# A nanobody against an HTH crp-type domain protein

The target is an HTH crp-type domain-containing protein from a Bacteroidota bacterium.

Target sequence: MFGFNIIKRYCDQNTDLLGTLHTILYNQINGRMATTLLYIDSFKQDYPEIFQLLSRKDIANFAGTSTESAVKLLKTVEKDGLIQLIEKNISIINYEALTEISKRG

Starting nanobody, numbered sequentially along the chain: EVQLVESGGGLVQPGGSLRLSCTASGMISNIQSMGWYRQAPGNQRELAATINYEGYTYYADSVKGRFTISRDKNTVYLQMNSLKPEDTAVYYCHLTLRIPGYTNGHYWGQGTQVTVSS

Modelled complex:
Amino acid sequence: MFGFNIIKRYCDQNTDLLGTLHTILYNQINGRMATTLLYIDSFKQDYPEIFQLLSRKDIANFAGTSTESAVKLLKTVEKDGLIQLIEKNISIINYEALTEISKRG
Amino acid sequence: EVQLVESGGGLVQPGGSLRLSCTASGMISNIQSMGWYRQAPGNQRELAATINYEGYTYYADSVKGRFTISRDKNTVYLQMNSLKPEDTAVYYCHLTLRIPGYTNGHYWGQGTQVTVSS
């Protein structure tokens, strides 16, 4: 929010600036999703079915994004080999990469 | 302190096999994953294979079908079959631990050289 208000107030035009802002916001969403997945995964020892109990809407709410965006991001990170989506379970495969993405958020 | 001790590297002819092992010791509590990365001269370090605490495995396309990762408690193994000169690299053991406070600890071995040449 802070970055949006500053950029809008001082920039009347520039397609490159709008594209840059969109990229920054998208990267923040990716980082928040990675953080959310790592956080929920940390409870699996006590609650092995935790991902099965959480809807995609619940996960999106934790990450601060829309359900539609969360589903797209989950499919993207699965395609990249970082996680596996098994019915409602989410298994983290590449902890190193997911942790690096989380640092961007 | 967490320590990773790798073994099993060496020189082998094309088509040969090697078995890498890596044992984690020290303050080991919650292993989230163990795996192997490799770095050839002039290249970036890349993930070759990993296995997580749920038993799911991942292999890079370049090694799929030839390498097999497995884990027994704190020891991870990489069986490398049908080795090619392109597999020549330093292989690094990687360990991810769950640390209290919602963070992950990432630990690396010293690396073991695998050389595949005639």

All structures and binding changes here are computed predictions, not measurements.

## CDR3 and the target's Tyr95 helix

The first variant is His106→Tyr, in CDR3. The histidine lies against the target's Tyr95, Glu96 and Thr99, hydrogen bonding to Glu96 and Thr99. In this binder, the mutation is predicted to leave binding about the same. Tyrosine keeps those neighbours and the Thr99 bond, but trades the Glu96 bond for one to the Tyr95 backbone. One polar ring apparently stands in for another, and the starting design remains the baseline.

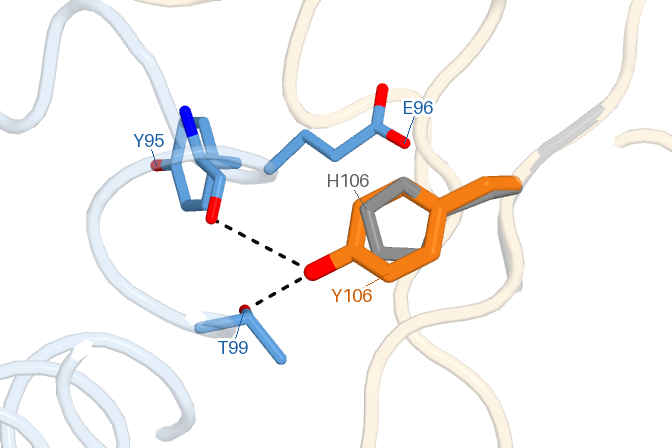
His106→Tyr beside the target's Tyr95, Glu96 and Thr99, with the old side chain gray, the new one orange and target residues blue. These views use one predicted model apiece and draw its polar contacts as dashes; some don't hold up in repeat predictions, and the text doesn't count them.

Next, His106→Asn is paired with Asn52→Thr in CDR2, where the asparagine hydrogen bonds to the target's Ser91 and the backbone of Ile92. The modelled grip loosens, and the baseline stands. The nanobody has no reliable placement, so there are no new contacts to read. Threonine may be too short for those bonds, or position 106 may need a ring.

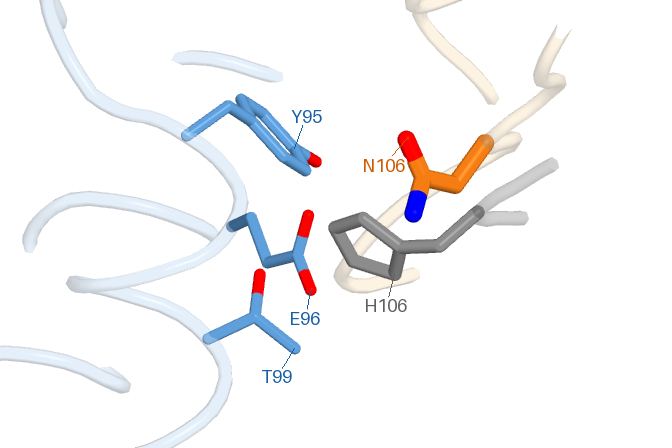
His106→Asn with the target's Tyr95, Glu96 and Thr99.

## Around the target's Asp41 and neighbouring strands

Gln32→Lys in CDR1 comes with Gly101→Pro in CDR3. The glutamine hydrogen bonds to the target's Asp41 and rests on Tyr95, while the glycine has no lasting contact. Predicted binding is stronger, and this variant becomes the baseline. Lysine stays on Tyr95, forms a salt bridge with Asp41 and bonds to its backbone; proline only grazes the target's Ser42. Charge pairing is a plausible reason, though a stiffer loop could also contribute.

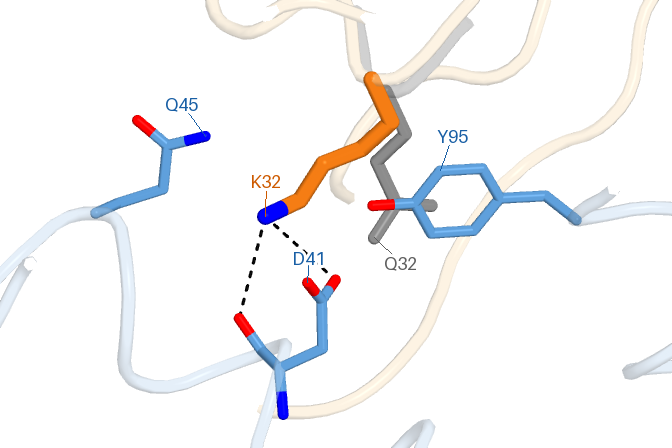
Gln32→Lys with the target's Asp41, Gln45 and Tyr95.

Tyr56→Asn replaces a CDR2 ring that covers the target's Gln84, Ile86, Ser91 and Ile93. The mutation is predicted to reduce binding sharply and is not kept. The docking becomes uncertain, suggesting that this baseline depends on the ring's broad contact with the strands.

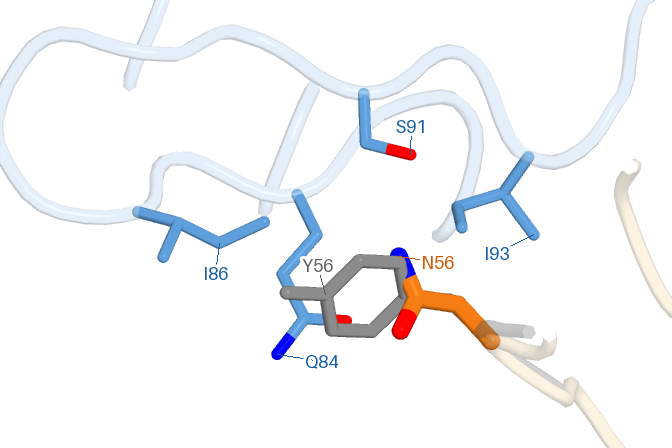
Tyr56→Asn, overlaid on the earlier pose, with the target's Gln84, Ile86, Ser91 and Ile93.

Ser33→Leu enlarges a CDR1 residue that sits against the target's Tyr95. The computed grip loosens greatly, so the serine stays. No convincing complex emerges; there may simply be too little room for a branched, bulky side chain.

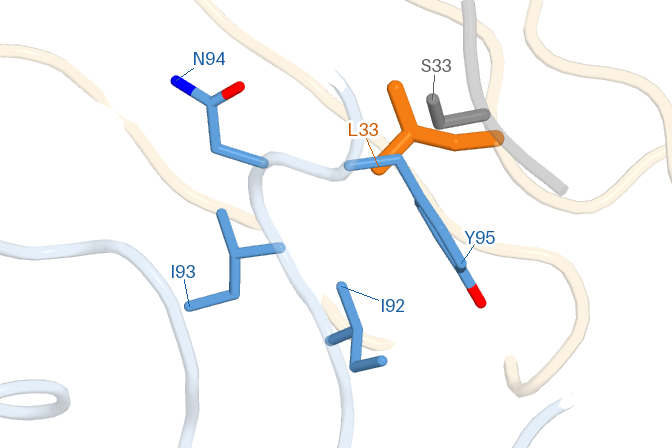
Ser33→Leu with the target's Ile92, Ile93, Asn94 and Tyr95.

The next variant combines Tyr56→Asn with Asn104→Phe and His106→Tyr. In the baseline, the binder's Tyr56 covers the strands, Asn104 just brushes the target's Leu38 and Tyr95, and His106 touches Tyr95 and bonds to Thr99. Binding is predicted to be stronger, and all three mutations are carried forward.

The new Asn56 hydrogen bonds to the target's Ser91, Phe104 settles against Leu38 and Tyr95, and Tyr106 adds Glu96 contact and a bond to the Tyr95 backbone. Alone, Asn56 was very costly and Tyr106 neutral, so hydrophobic burial of Phe104 is the tempting explanation, perhaps making the ring at 56 dispensable. No variant isolates it, however.

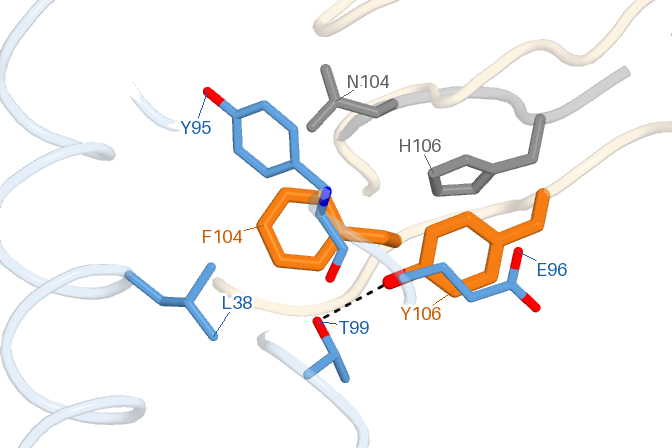
His106→Tyr and Asn104→Phe with the target's Leu38, Tyr95, Glu96 and Thr99.

## The target's Ser42 and Lys44

Arg98→His changes a CDR3 residue that leans on the target's Ser42. In this binder, it makes little difference to predicted binding, and arginine is retained. Histidine touches the same serine. With the binder's Lys32 already paired to the target's Asp41, a positive charge at 98 may be unnecessary here.

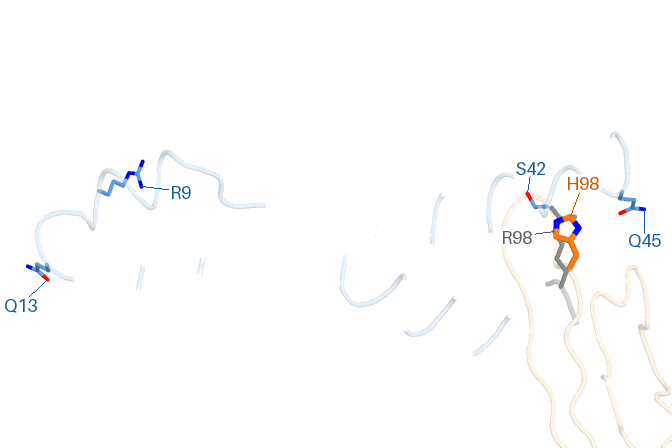
Arg98→His with the target's Arg9, Gln13, Ser42 and Gln45.

Tyr53→Phe removes a CDR2 hydroxyl that hydrogen bonds to the target's Asp41, on a ring that lies along Lys44. The modelled grip tightens, giving a new baseline. Phenylalanine keeps the Lys44 contact, while the binder's Ser33 regains the target's Tyr95 and Arg98 bonds to the Ser42 backbone. The lost hydrogen bond may not have repaid the cost of taking the hydroxyl out of water.

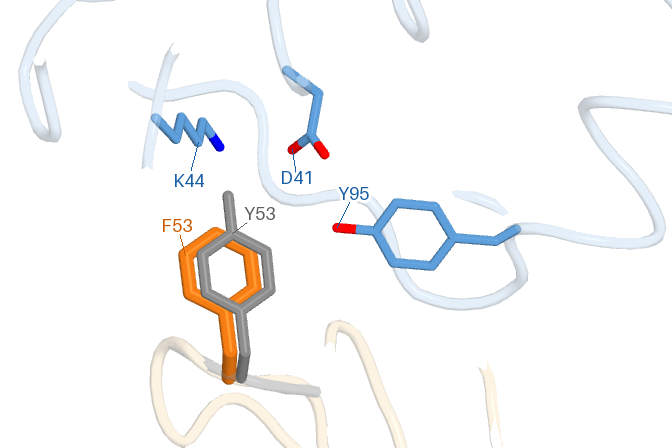
Tyr53→Phe with the target's Asp41, Lys44 and Tyr95.

## Along the CDR3 loop

Thr96→Val and Pro101→Tyr come together. The binder's Thr96 touches the target's Tyr95, whereas the proline has no consistent partner. Predicted binding is far weaker, and neither is adopted. The complex is too uncertain to show why. Valine matches threonine's shape but lacks its hydroxyl, and replacing proline could alter the loop's conformation.

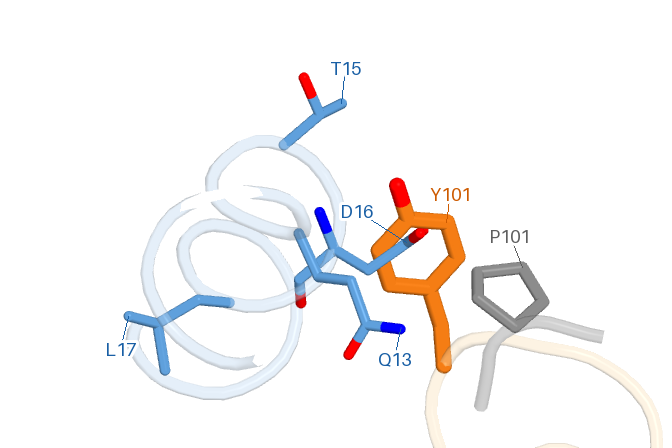
Pro101→Tyr, overlaid on the earlier pose, with the target's Gln13, Thr15, Asp16 and Leu17.

Thr96→Arg, Pro101→Glu and Tyr106→Glu put charges at the same two sites and in place of the ring that contacts the target's Tyr95, Glu96 and Thr99. Together they are predicted to reduce binding greatly, leaving the baseline unchanged. No dependable binding mode remains. Glutamate at 106 could repel the target's Glu96, and arginine may crowd its Tyr95.

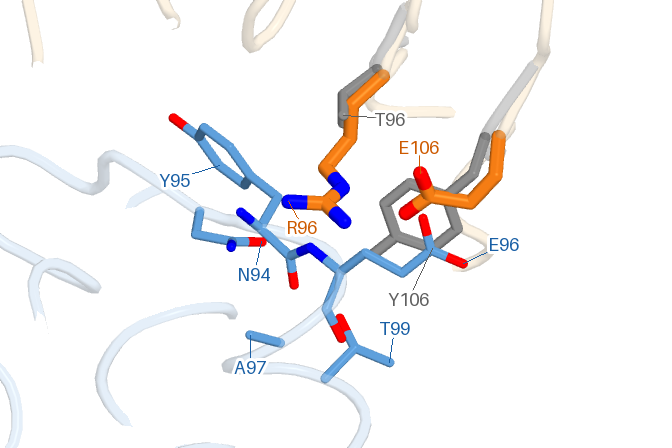
Tyr106→Glu and Thr96→Arg, overlaid on the earlier pose, with the target's Asn94, Tyr95, Glu96, Ala97 and Thr99.

Lys32→Met is tried with Arg98→Gln. The lysine pairs with the target's Asp41 and touches Tyr95; the arginine contacts Ser42 and bonds to its backbone. The computed grip loosens greatly, and both mutations are dropped. Methionine still touches Tyr95 and reaches the target's Gln45, and glutamine preserves the Ser42 contacts, but the salt bridge is gone. Since histidine was tolerated at 98, the likely problem is leaving Asp41 without any positive partner.

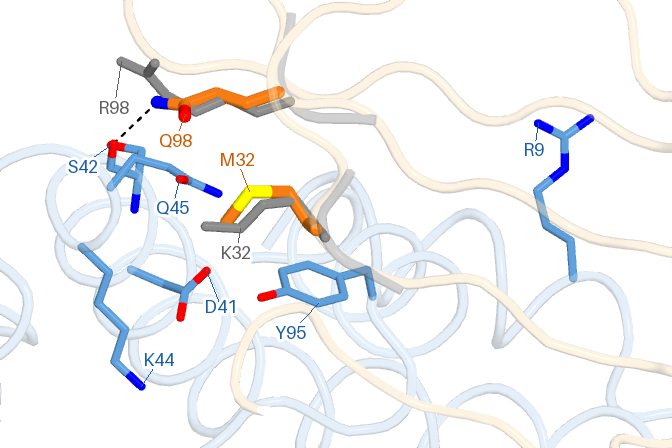
Lys32→Met and Arg98→Gln with the target's Asp41, Ser42, Gln45 and Tyr95 among the residues shown.

Pro100→Gly and Tyr102→Leu alter the loop's tip, where the proline makes no stable contact and the tyrosine rests on the target's Tyr39. Predicted binding is stronger, and the pair joins the baseline. Glycine stays clear of the target, but leucine nestles among its Thr35, Leu38 and Tyr39, and the binder's Pro101 now meets Tyr39 too. Arg98 bonds to the target's Leu38 backbone and takes over the Asp41 salt bridge from Lys32. A more flexible turn and a compact hydrophobic side chain may together seat the loop better on this helix.

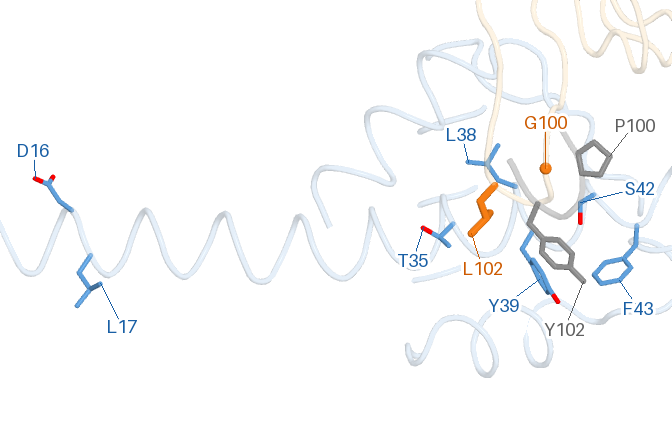
Tyr102→Leu and Pro100→Gly with the target's Thr35, Leu38, Tyr39 and Ser42 among the residues shown.

## Across the three loops

Ser33→Arg, Tyr58→Arg and Leu102→Ser change every CDR. The serine skims the target's Ile93 and Tyr95, the tyrosine covers Gly81 and Ile93, and the leucine contacts Thr35, Leu38 and Tyr39. In this binder, the combination is expected to reduce binding severely, and it is discarded. The nanobody's position becomes unclear. Two hydrophobic side chains are lost and position 33 is again enlarged, any of which could be responsible.

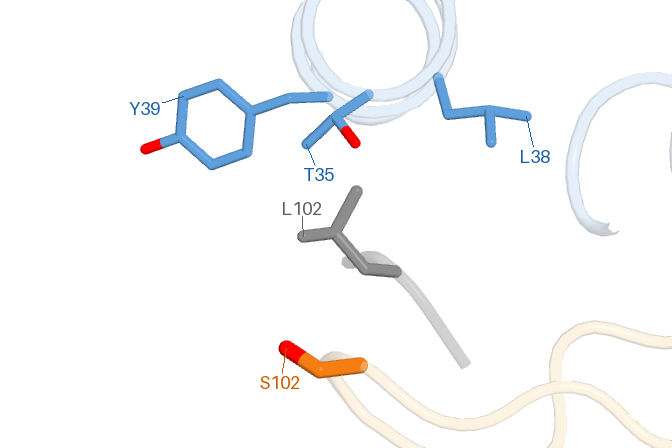
Leu102→Ser, overlaid on the earlier pose, with the target's Thr35, Leu38 and Tyr39.

Phe53→Trp enlarges the ring beside the target's Lys44. The modelled grip neither tightens nor loosens appreciably, so phenylalanine stays. Tryptophan keeps that contact and hydrogen bonds to the target's Tyr95, while the binder's Arg98 loses its bond to the Leu38 backbone. The site seems to have room for a larger ring without rewarding it.

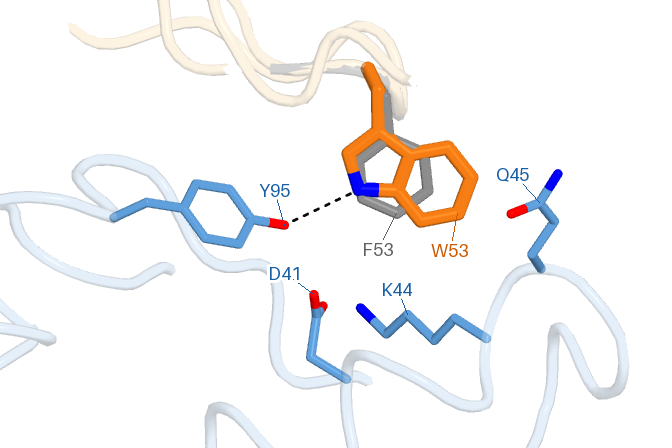
Phe53→Trp with the target's Asp41, Lys44, Gln45 and Tyr95.

Lys32→Leu and Thr96→Leu replace two binder residues touching the target's Tyr95. They come with Glu54→His, at a CDR2 glutamate that forms a salt bridge with the target's Lys44 and bonds to Asn89 and Ser91, despite sitting near the like-charged Asp41. Predicted binding is much weaker, and the baseline holds. With no trustworthy docking, I can only suspect the loss of that polar network or crowding around Tyr95.

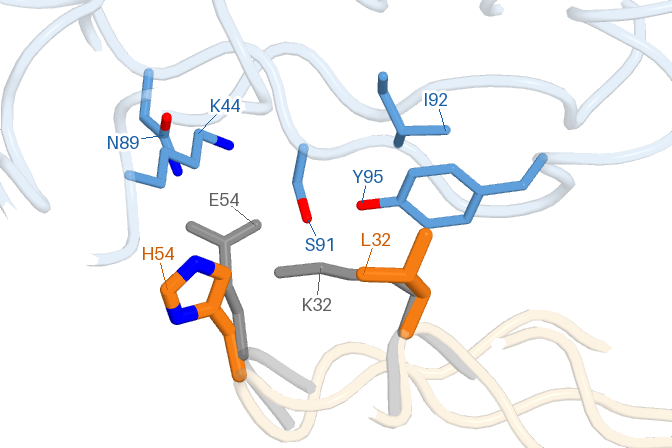
Glu54→His and Lys32→Leu, overlaid on the earlier pose, with the target's Lys44, Asn89, Ser91, Ile92 and Tyr95.

Pro101→Gly and Phe104→Leu replace the proline on the target's Tyr39 and the ring on its Leu38 and Tyr95. The pair is predicted to reduce binding substantially and is set aside. The complex is poorly defined. Consecutive glycines at 100 and 101 may leave CDR3 too floppy, and leucine may not fill the ring's space.

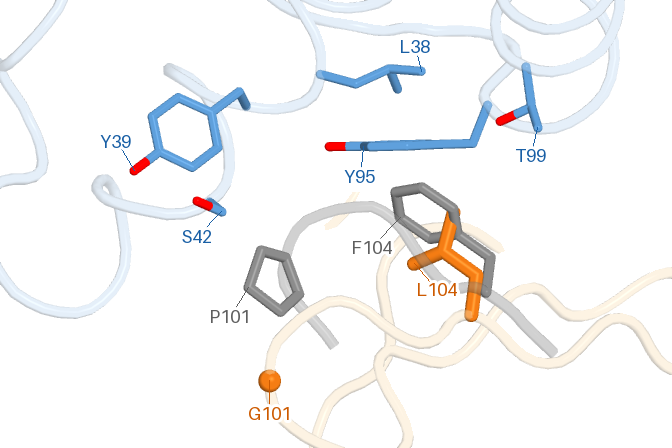
Pro101→Gly and Phe104→Leu, overlaid on the earlier pose, with the target's Leu38, Tyr39, Ser42, Tyr95 and Thr99.

Ser33→Gly accompanies Asn52→Arg. The serine lightly touches the target's Ile93 and Tyr95, and the asparagine bonds to Ser91 and the Ile92 backbone. The computed grip loosens drastically, so both original residues remain. No credible arrangement is found. Arginine is probably too long to reproduce those close hydrogen bonds, although glycine could also unsettle CDR1.

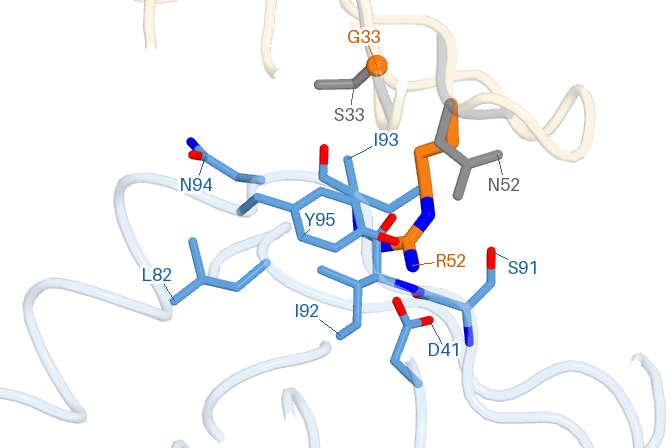
Asn52→Arg and Ser33→Gly, overlaid on the earlier pose, with the target's Ser91, Ile92, Ile93 and Tyr95 among the residues shown.

Phe53→Met and Leu102→Ile swap the ring on the target's Lys44 and the leucine on its Thr35, Leu38 and Tyr39 for other hydrophobic residues. Predicted binding is far weaker, and neither is kept. There is no secure model to inspect, but hydrophobicity alone seems insufficient: position 53 may need a flat ring, or isoleucine's branching may fit poorly.

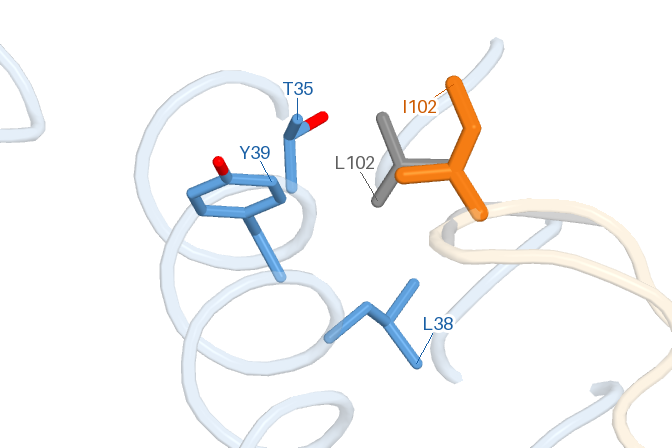
Leu102→Ile, overlaid on the earlier pose, with the target's Thr35, Leu38 and Tyr39.

## The whole interface

The best design is the baseline established by Pro100→Gly and Tyr102→Leu, which also carries Gln32→Lys, Tyr53→Phe, Tyr56→Asn, Gly101→Pro, Asn104→Phe and His106→Tyr. Its interface is confidently modelled, and its predicted binding is far stronger than the starting design's.

Final sequence: EVQLVESGGGLVQPGGSLRLSCTASGMISNIKSMGWYRQAPGNQRELAATINFEGNTYYADSVKGRFTISRDKNTVYLQMNSLKPEDTAVYYCHLTLRIGPLTFGYYWGQGTQVTVSS

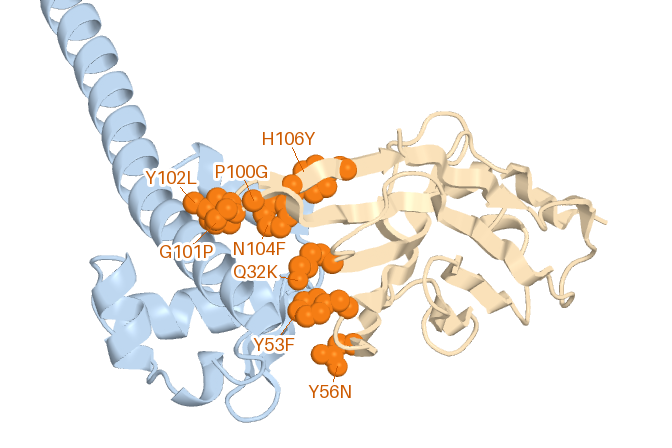
The final complex, with the target pale blue, the binder pale orange and side chains that differ from the start as orange spheres.

The predictions favor hydrophobic CDR3 side chains against the target's Thr35, Leu38, Tyr39 and Tyr95, supplied here by Pro101, Leu102 and Phe104. They also favor a polar ring at binder position 106 that can hydrogen bond to the target's Thr99, and a positive partner for its Asp41, from Lys32 or Arg98.

In CDR2, they favor an aromatic ring at 53 against the target's Lys44, with no need for a hydroxyl. The binder's Asn52 and Glu54 provide hydrogen bonds to the strand containing the target's Ser91, Glu54 also pairs with Lys44, and Tyr58 covers Ile93. Asparagine at 56 is favored only in company with Phe104 and Tyr106.

The models argue against bulk at binder position 33 and against removing both positive charges near the target's Asp41. Every variant replacing the binder's Asn52, Thr96 or Pro101 also fared worse, though always alongside other mutations, so keeping the short polar residues and the proline is prudent rather than proven necessary.